# Nanobody design against an Elysia death domain-containing protein

Target, a death domain-containing protein from Elysia (possibly one domain of it): MTEEATPRPGTKREPEVLTDASLTILAHGVGGQDLKGLELAMYLNIPTTTIINCINEVTSVALTDEGTENERSSVALSCILLWKSMTKDTKTRERVKSLEKALREIGKPDVADLFMERHQNNMELSGDIFQ

Starting nanobody, numbered sequentially rather than by an antibody scheme: QVQLVESGGGLVQPGGSLRLSCAASGFTSEIIYIGWYRQAPGKQRELVARFFSAGLTNYADSVKGRFTISGDNAKNTVYLQMNSLKPEDTAVYYCNALSPDDDDPAALKKYWGQGTQVTVSS

Predicted starting complex, target first:
Amino acid sequence: MTEEATPRPGTKREPEVLTDASLTILAHGVGGQDLKGLELAMYLNIPTTTIINCINEVTSVALTDEGTENERSSVALSCILLWKSMTKDTKTRERVKSLEKALREIGKPDVADLFMERHQNNMELSGDIFQ
Amino acid sequence: QVQLVESGGGLVQPGGSLRLSCAASGFTSEIIYIGWYRQAPGKQRELVARFFSAGLTNYADSVKGRFTISGDNAKNTVYLQMNSLKPEDTAVYYCNALSPDDDDPAALKKYWGQGTQVTVSS
Repeated sequence: MTEEATPRPGTKREPEVLTDASLTILAHGVGGQDLKGLELAMYLNIPTTTIINCINEVTSVALTDEGTENERSSVALSCILLWKSMTKDTKTRERVKSLEKALREIGKPDVADLFMERHQNNMELSGDIFQ
Repeated sequence: QVQLVESGGGLVQPGGSLRLSCAASGFTSEIIYIGWYRQAPGKQRELVARFFSAGLTNYADSVKGRFTISGDNAKNTVYLQMNSLKPEDTAVYYCNALSPDDDDPAALKKYWGQGTQVTVSS
């Protein structure tokens, strides 16, 4: 068992790419495309029963391709924010790497590249990563 | 300690407007959304609108184009602007919020306000 790295003294801050604002940008961009938001949740290793609970807590309508884009994005956001909560004690590097990998697994390598570039530059995400 | 405090309900004539507010406090986990449900006498509680961080919103079909949900930059207060009110909008309006459970980070928990009455006289 490796010893945990010492946290930075006197500050509690999250990486700019993992802020609620950044994750909302991801959820909107990924969640509006088919079922990509649910696929992202699966590749983030959220248990299937937990994903079903996210769906049930966010909407009572069936998710379809037409007219449910907002519902799909809302479910994606709920799952991503739940993932953020579930991993709050995980090292930042591991959290960022997991999200990058999940973005690649759902077929969004361009988004994954931009996500990592923003992280390296300590920048929040913006909608431009979904050009 | 989590609190959701609603305000802005009242009596209004058909075609009128009201603005509801909901202030959330005491959350230790991220808030996924703050929103509004309503319940008319003898009916089930139904979604009205949700406000997610950074402006993502949901609306029930019955209120689209008439109601607008908005929030401040902190995302801990949301407003529901209700225009072109109809008698069928008469209900108790409940603020609600969804957040990860502090005791089980893999579970979601809903929080509810006490409700505010909106009455649209026919």

All structures and binding outcomes here are computed predictions, not measurements.

Step 1. The p.Leu56Arg variant is predicted to bind less tightly than its parent, the starting design. The mutation puts a positive charge at a hydrophobic CDR2 position. Neither molecule can be placed reliably on the target, so contacts cannot explain the difference. Leu56 stays.

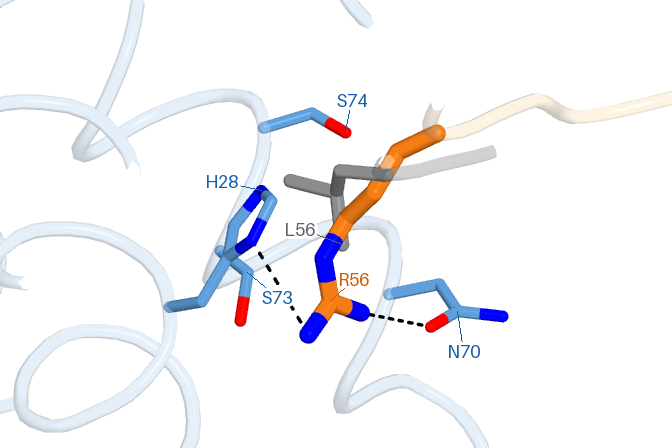
p.Leu56Arg, with the old side chain gray, the new one orange, and target His28, Asn70, Ser73 and Ser74 blue. In every panel, a dashed line is a polar contact in that particular model; the text goes by what most predictions agree on, which may be fewer bonds.

Step 2. Think of p.Ile32Pro + p.Tyr33Phe + p.Phe52Met as a predicted downgrade to binding. CDR1 gains a backbone-restricting proline and loses a hydroxyl, while CDR2 loses an aromatic ring. The binding mode remains uncertain, no single mutation can be blamed, and none is kept.

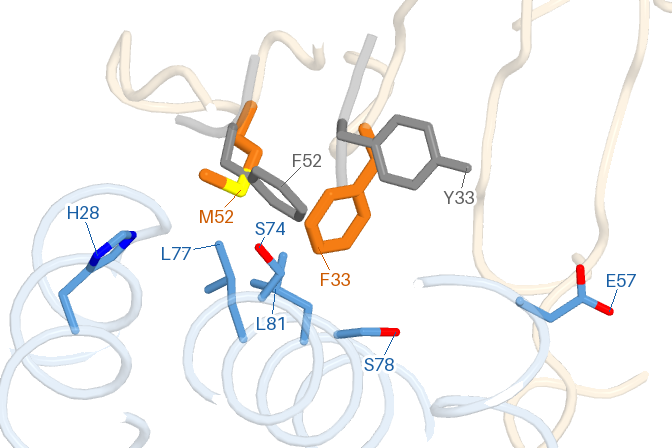
p.Phe52Met and p.Tyr33Phe with target His28, Glu57, Ser74, Leu77, Ser78 and Leu81.

Step 3. The modeled complex suggests that p.Ala54Gly greatly tightens binding. The nanobody now takes a well-defined position, with Gly54 of CDR2 grazing target Asp20, Ala21 and Thr24. Even a methyl group may be too bulky against this helix, or glycine may permit a turn that alanine resists. This variant becomes the parent.

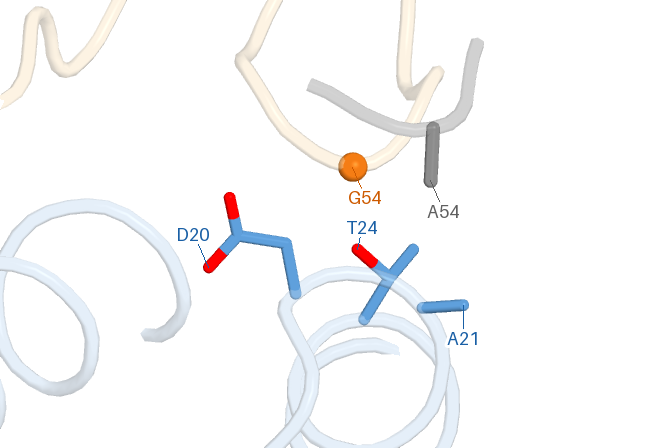
p.Ala54Gly in an overlay, beside target Asp20, Ala21 and Thr24.

Step 4. The p.Pro100Ala variant is predicted to bind more tightly than the parent. In CDR3, Pro100 rests against target Leu82, whereas alanine only brushes target Leu82 and Ser85. Binder Glu30, Phe52 and Leu56 gain packing against target Leu81, Val58 and Ser73, respectively, although binder Ser53 loses its hydrogen bond to target Asp20. Removing the rigid proline may let the other loops settle. Ala100 is carried forward.

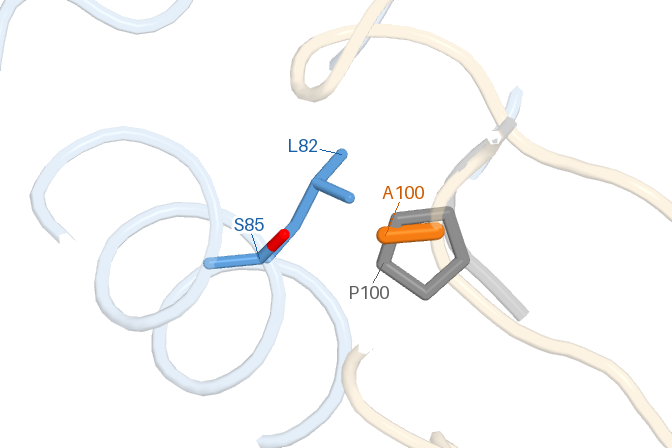
p.Pro100Ala beside target Leu82 and Ser85.

Step 5. Read p.Asn58Phe as a setback for predicted binding. This CDR2 position trades a hydrogen bond to target Ser74 for packing against target Glu71, suggesting that a small polar group suits it better than a ring. Elsewhere, binder Ser53 regains its bond to target Asp20, and binder Ala106 leaves target Pro47. The parent stands.

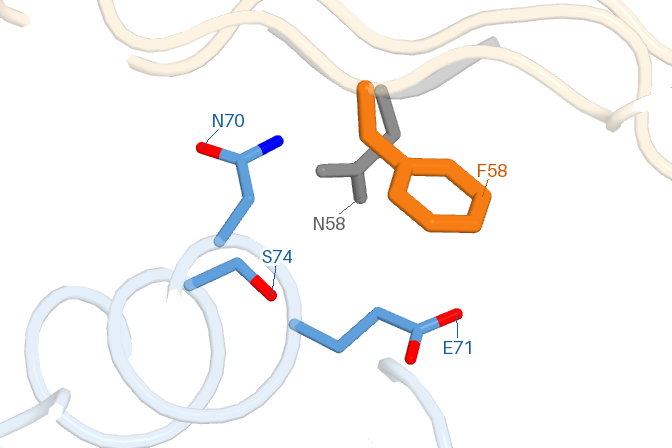
p.Asn58Phe with target Asn70, Glu71 and Ser74.

Step 6. Modeling suggests that p.Glu30His leaves binding about the same. In CDR1, Glu30 lies against target Leu81 and near the like charge of target Asp20. Histidine keeps the packing and hydrogen-bonds to that aspartate, as does binder Ser53. The apparent gain may be offset by binder Ala106 losing contact with target Pro47. The mutation is not kept.

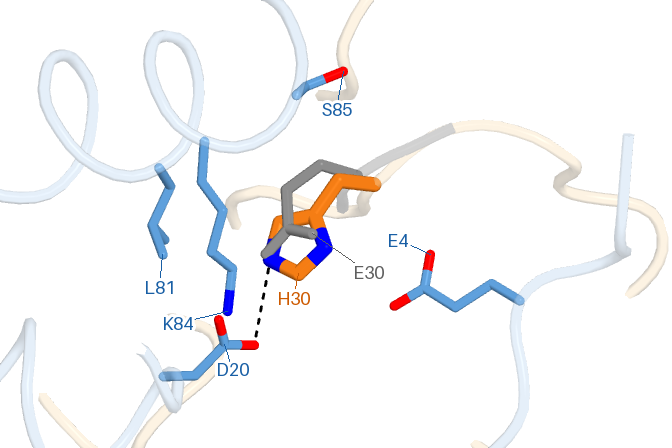
p.Glu30His with target Asp20, Leu81, Lys84 and Ser85.

Step 7. The p.Phe52Thr variant is expected to bind far less tightly than the parent. The CDR2 phenylalanine lies against target Val58, Ser74 and Leu77, and with threonine no dependable binding mode emerges. A small polar side chain probably cannot cover this largely hydrophobic patch. Phe52 stays.

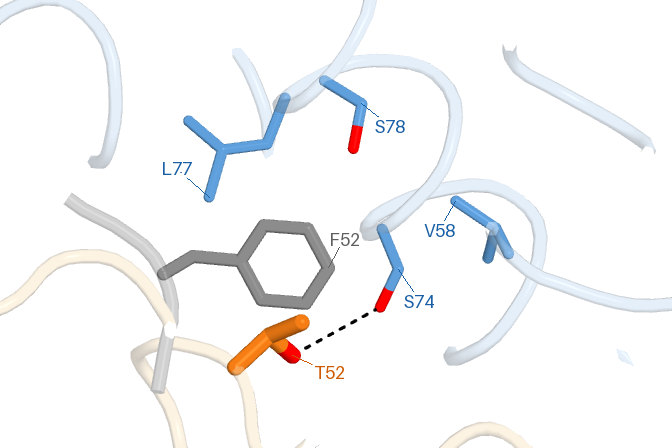
p.Phe52Thr with target Val58, Ser74, Leu77 and Ser78.

Step 8. Think of p.Leu56Arg, now made on the current parent, as a large predicted downgrade. Binder Leu56 nestles among target Thr24, Ser73, Ser74 and Leu77, while the arginine variant cannot be placed with confidence. These uncharged neighbors probably offer too little compensation for burying a charge. The parent is unchanged.

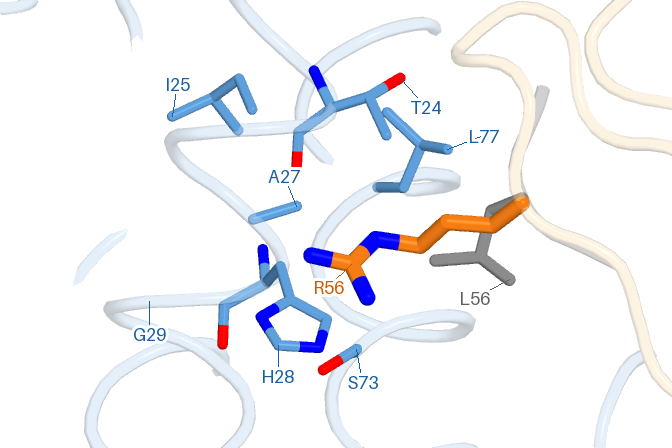
p.Leu56Arg overlaid on the parent complex, near target Thr24, His28, Ser73 and Leu77.

Step 9. The model suggests that p.Ser53Gly + p.Leu108Ile + p.Lys110Leu greatly loosens binding. In the parent, Ser53 of CDR2 contacts target Asp20. In CDR3, Leu108 fits against target Asn53, Cys54 and Leu82, and Lys110 forms a salt bridge with target Glu57. The variant has no clear placement and is dropped. Losing the charge pair is a plausible cause, but so are altered branching at binder position 108 and a more flexible CDR2.

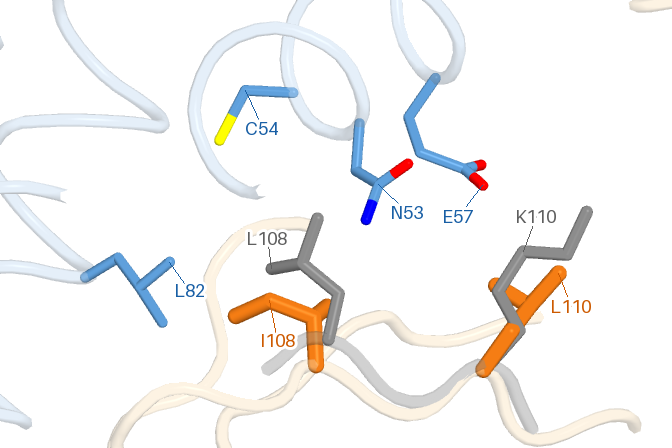
p.Leu108Ile and p.Lys110Leu overlaid on the parent complex, with target Asn53, Cys54, Glu57 and Leu82.

Step 10. The p.Glu30Leu + p.Ile31Trp + p.Ala100Trp variant is predicted to bind much more weakly than the parent. The nanobody shifts, and both mutated CDR1 residues leave target Leu81. Binder Trp100 meets a different patch, target Val96, Lys97 and Met116, and hydrogen-bonds to target Glu100. Binder Arg50, Phe52 and Ser53 lose their respective contacts with target Glu57, Leu77 and Asp20. The added bulk may not fit the earlier orientation, and the set is discarded.

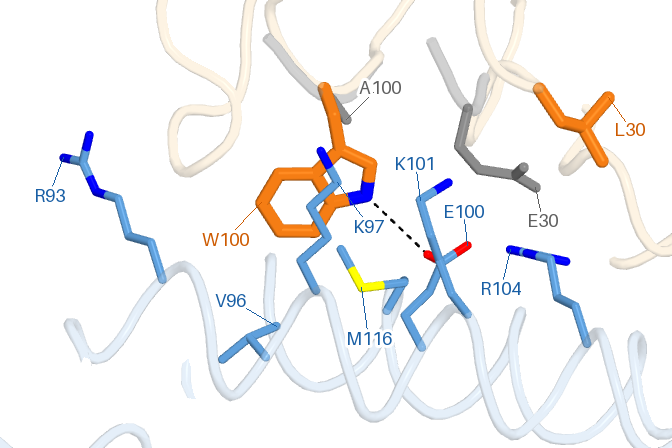
p.Ala100Trp and p.Glu30Leu in an overlay, with target Val96, Lys97, Glu100 and Met116.

Step 11. Count p.Glu30Gln + p.Arg50Leu + p.Lys110Val as a major loss of predicted binding. The parent's Arg50, in CDR2, hydrogen-bonds to the backbone of target Glu57 and leans on target Val58, while its Lys110 pairs with that glutamate's charge. The variant finds no reliable orientation, plausibly because both basic residues are gone, though the three effects cannot be separated. None is retained.

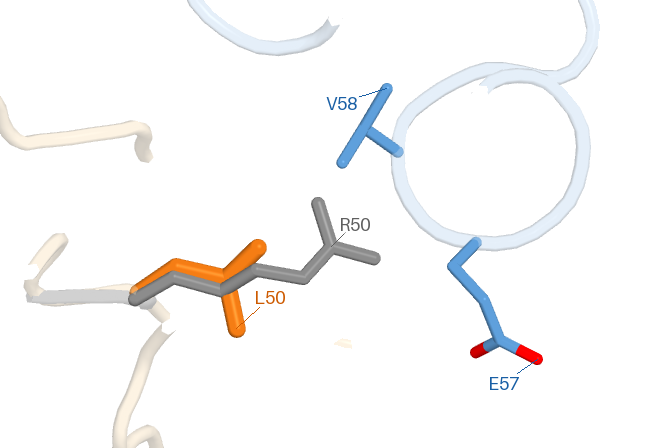
p.Arg50Leu overlaid on the parent complex, beside target Glu57 and Val58.

Step 12. The modeled complex suggests that p.Ile32Val + p.Tyr33Phe + p.Ser53Arg sharply weakens binding. Binder Arg53 gains a salt bridge to target Asp20 and reaches target Leu81, which the shorter binder Val32 no longer touches. Binder Phe33 makes only glancing contacts. Binder Glu30, Phe52 and Leu56 also lose the packing gained in step 4. The new charge pair apparently cannot make up for these scattered losses, and the parent stands.

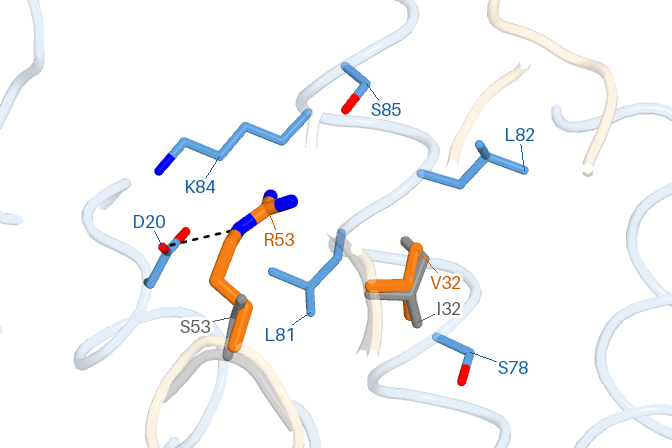
p.Ser53Arg and p.Ile32Val with target Asp20, Ser78, Leu81 and Leu82.

Step 13. The p.Glu30Gly + p.Tyr33Phe + p.Leu56Met variant is predicted to bind more tightly than the parent. Binder Gly30 removes the like charge near target Asp20, gives up target Leu81 and just grazes target Ser85, while binder Phe33 remains in light contact. Binder Met56 keeps leucine's partners and also reaches target His28.

Elsewhere, binder Ser53 trades packing for a hydrogen bond with target Asp20, and binder Leu108 gains target Thr50. Binder Phe52 loses target Val58, and binder Thr57 loses a backbone hydrogen bond to target Asn70. Methionine's reach and the relief of repulsion may both help, although removing that charge in step 6 brings no clear gain. All three mutations pass into the new parent.

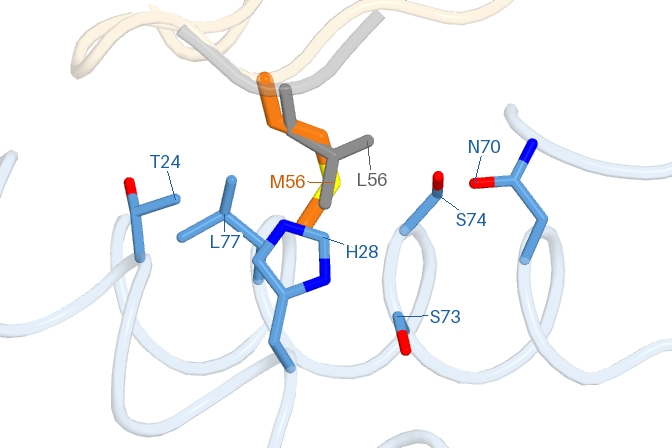
p.Leu56Met among target Thr24, His28, Ser73, Ser74 and Leu77.

Step 14. Think of p.Ala107Leu as a downgrade to computed binding. In CDR3, alanine skims target Thr50 and Leu82, but leucine holds no lasting contact. Binder Ile32 and Ala106 lose packing against target Leu82 and Pro47, respectively, and binder Arg50 loses its bond to the target Glu57 backbone. The larger side chain may disturb how the loop sits. Ala107 stays.

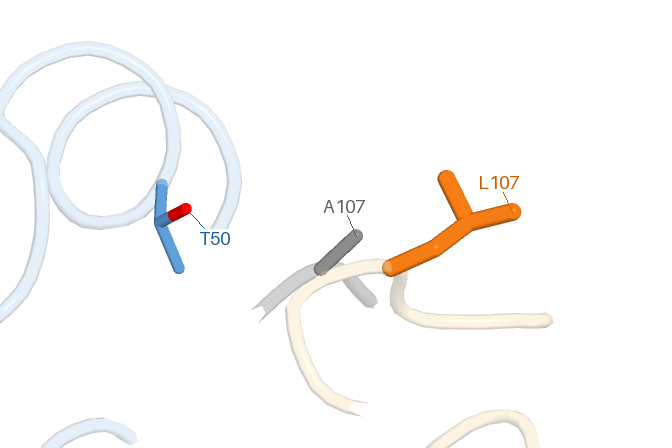
p.Ala107Leu near target Thr50.

Step 15. The model suggests that p.Asp102Glu makes essentially no difference to binding. Neither side chain at this CDR3 position engages the target consistently, so lengthening it while keeping the charge probably matters little. The parent keeps Asp102.

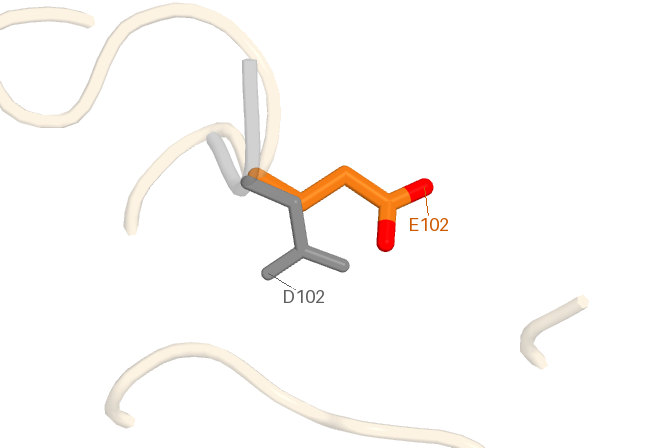
p.Asp102Glu, with no target residue near enough to draw.

Step 16. The p.Arg50Ile variant is predicted to bind far less tightly than the parent. Arginine hydrogen-bonds to the backbone of target Glu57 and Val58 and lies against the valine. Isoleucine scarcely reaches either, and binder Asn58 also loses its bond to target Ser74. In keeping with step 11, this site seems to need a long hydrogen-bond donor. Arg50 stays.

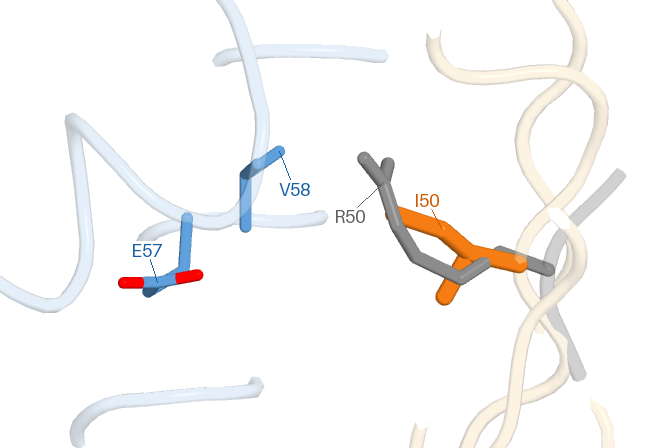
p.Arg50Ile beside target Glu57 and Val58.

Step 17. Read p.Met56Asn as a steep drop in predicted binding. Asparagine hydrogen-bonds to target His28, Asn70, Ser73 and Ser74 but gives up methionine's packing, including that against target Thr24 and Leu77. Binder Ile32 also loses target Leu81 and Leu82, and binder Arg50 no longer rests on target Val58. The new bonds probably just replace bonds to water and fail to repay the lost hydrophobic contact. Met56 stays.

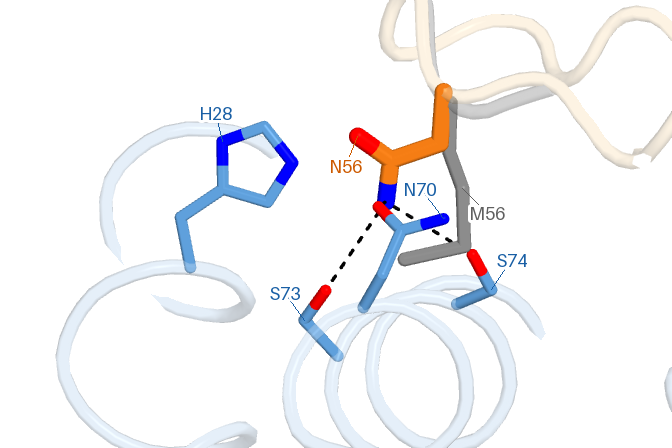
p.Met56Asn in an overlay, with target His28, Asn70, Ser73 and Ser74.

The best design overall is the parent from step 13: QVQLVESGGGLVQPGGSLRLSCAASGFTSGIIFIGWYRQAPGKQRELVARFFSGGMTNYADSVKGRFTISGDNAKNTVYLQMNSLKPEDTAVYYCNALSADDDDPAALKKYWGQGTQVTVSS

It carries p.Glu30Gly + p.Tyr33Phe + p.Ala54Gly + p.Leu56Met + p.Pro100Ala. Its interface is modeled with confidence, and its predicted binding is far better than that of the starting nanobody.

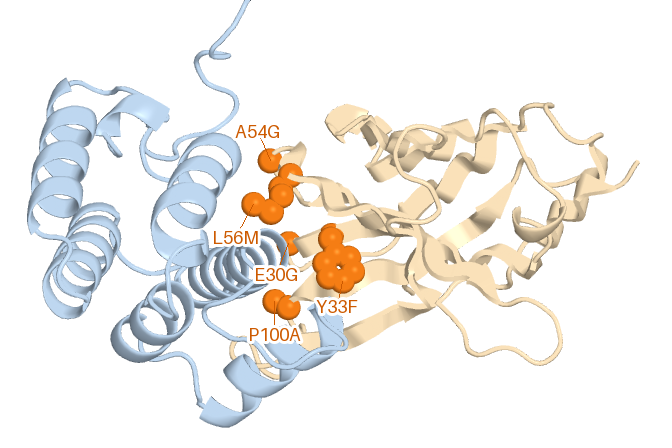
The final complex, with the target pale blue, the binder pale orange and side chains that differ from the start as orange spheres.

Against this target, the predictions favor hydrophobic packing on the helices, supported by a few polar contacts. The packing comes from binder Ile32 at target Leu81 and Leu82, aromatic Phe52 at target Leu77, methionine or leucine at binder position 56 between target Thr24 and Leu77, and binder Leu108 at target Cys54 and Leu82. The polar contacts join binder Arg50 to the target backbone at Glu57 and Val58, binder Asn58 to target Ser74, and binder Lys110 to target Glu57. The case for binder Ile32, Leu108 and Lys110 rests only on contacts and combined mutations. Binder Leu98 and Ala106 also touch the target but are untested.

The predictions also favor small residues at certain binder loop positions: glycine at 54 above all, and alanine at 100 and 107. They argue against added bulk there, against arginine or asparagine at binder position 56, against shortening binder Arg50 or Phe52, and against trading established packing for extra hydrogen bonds or a salt bridge.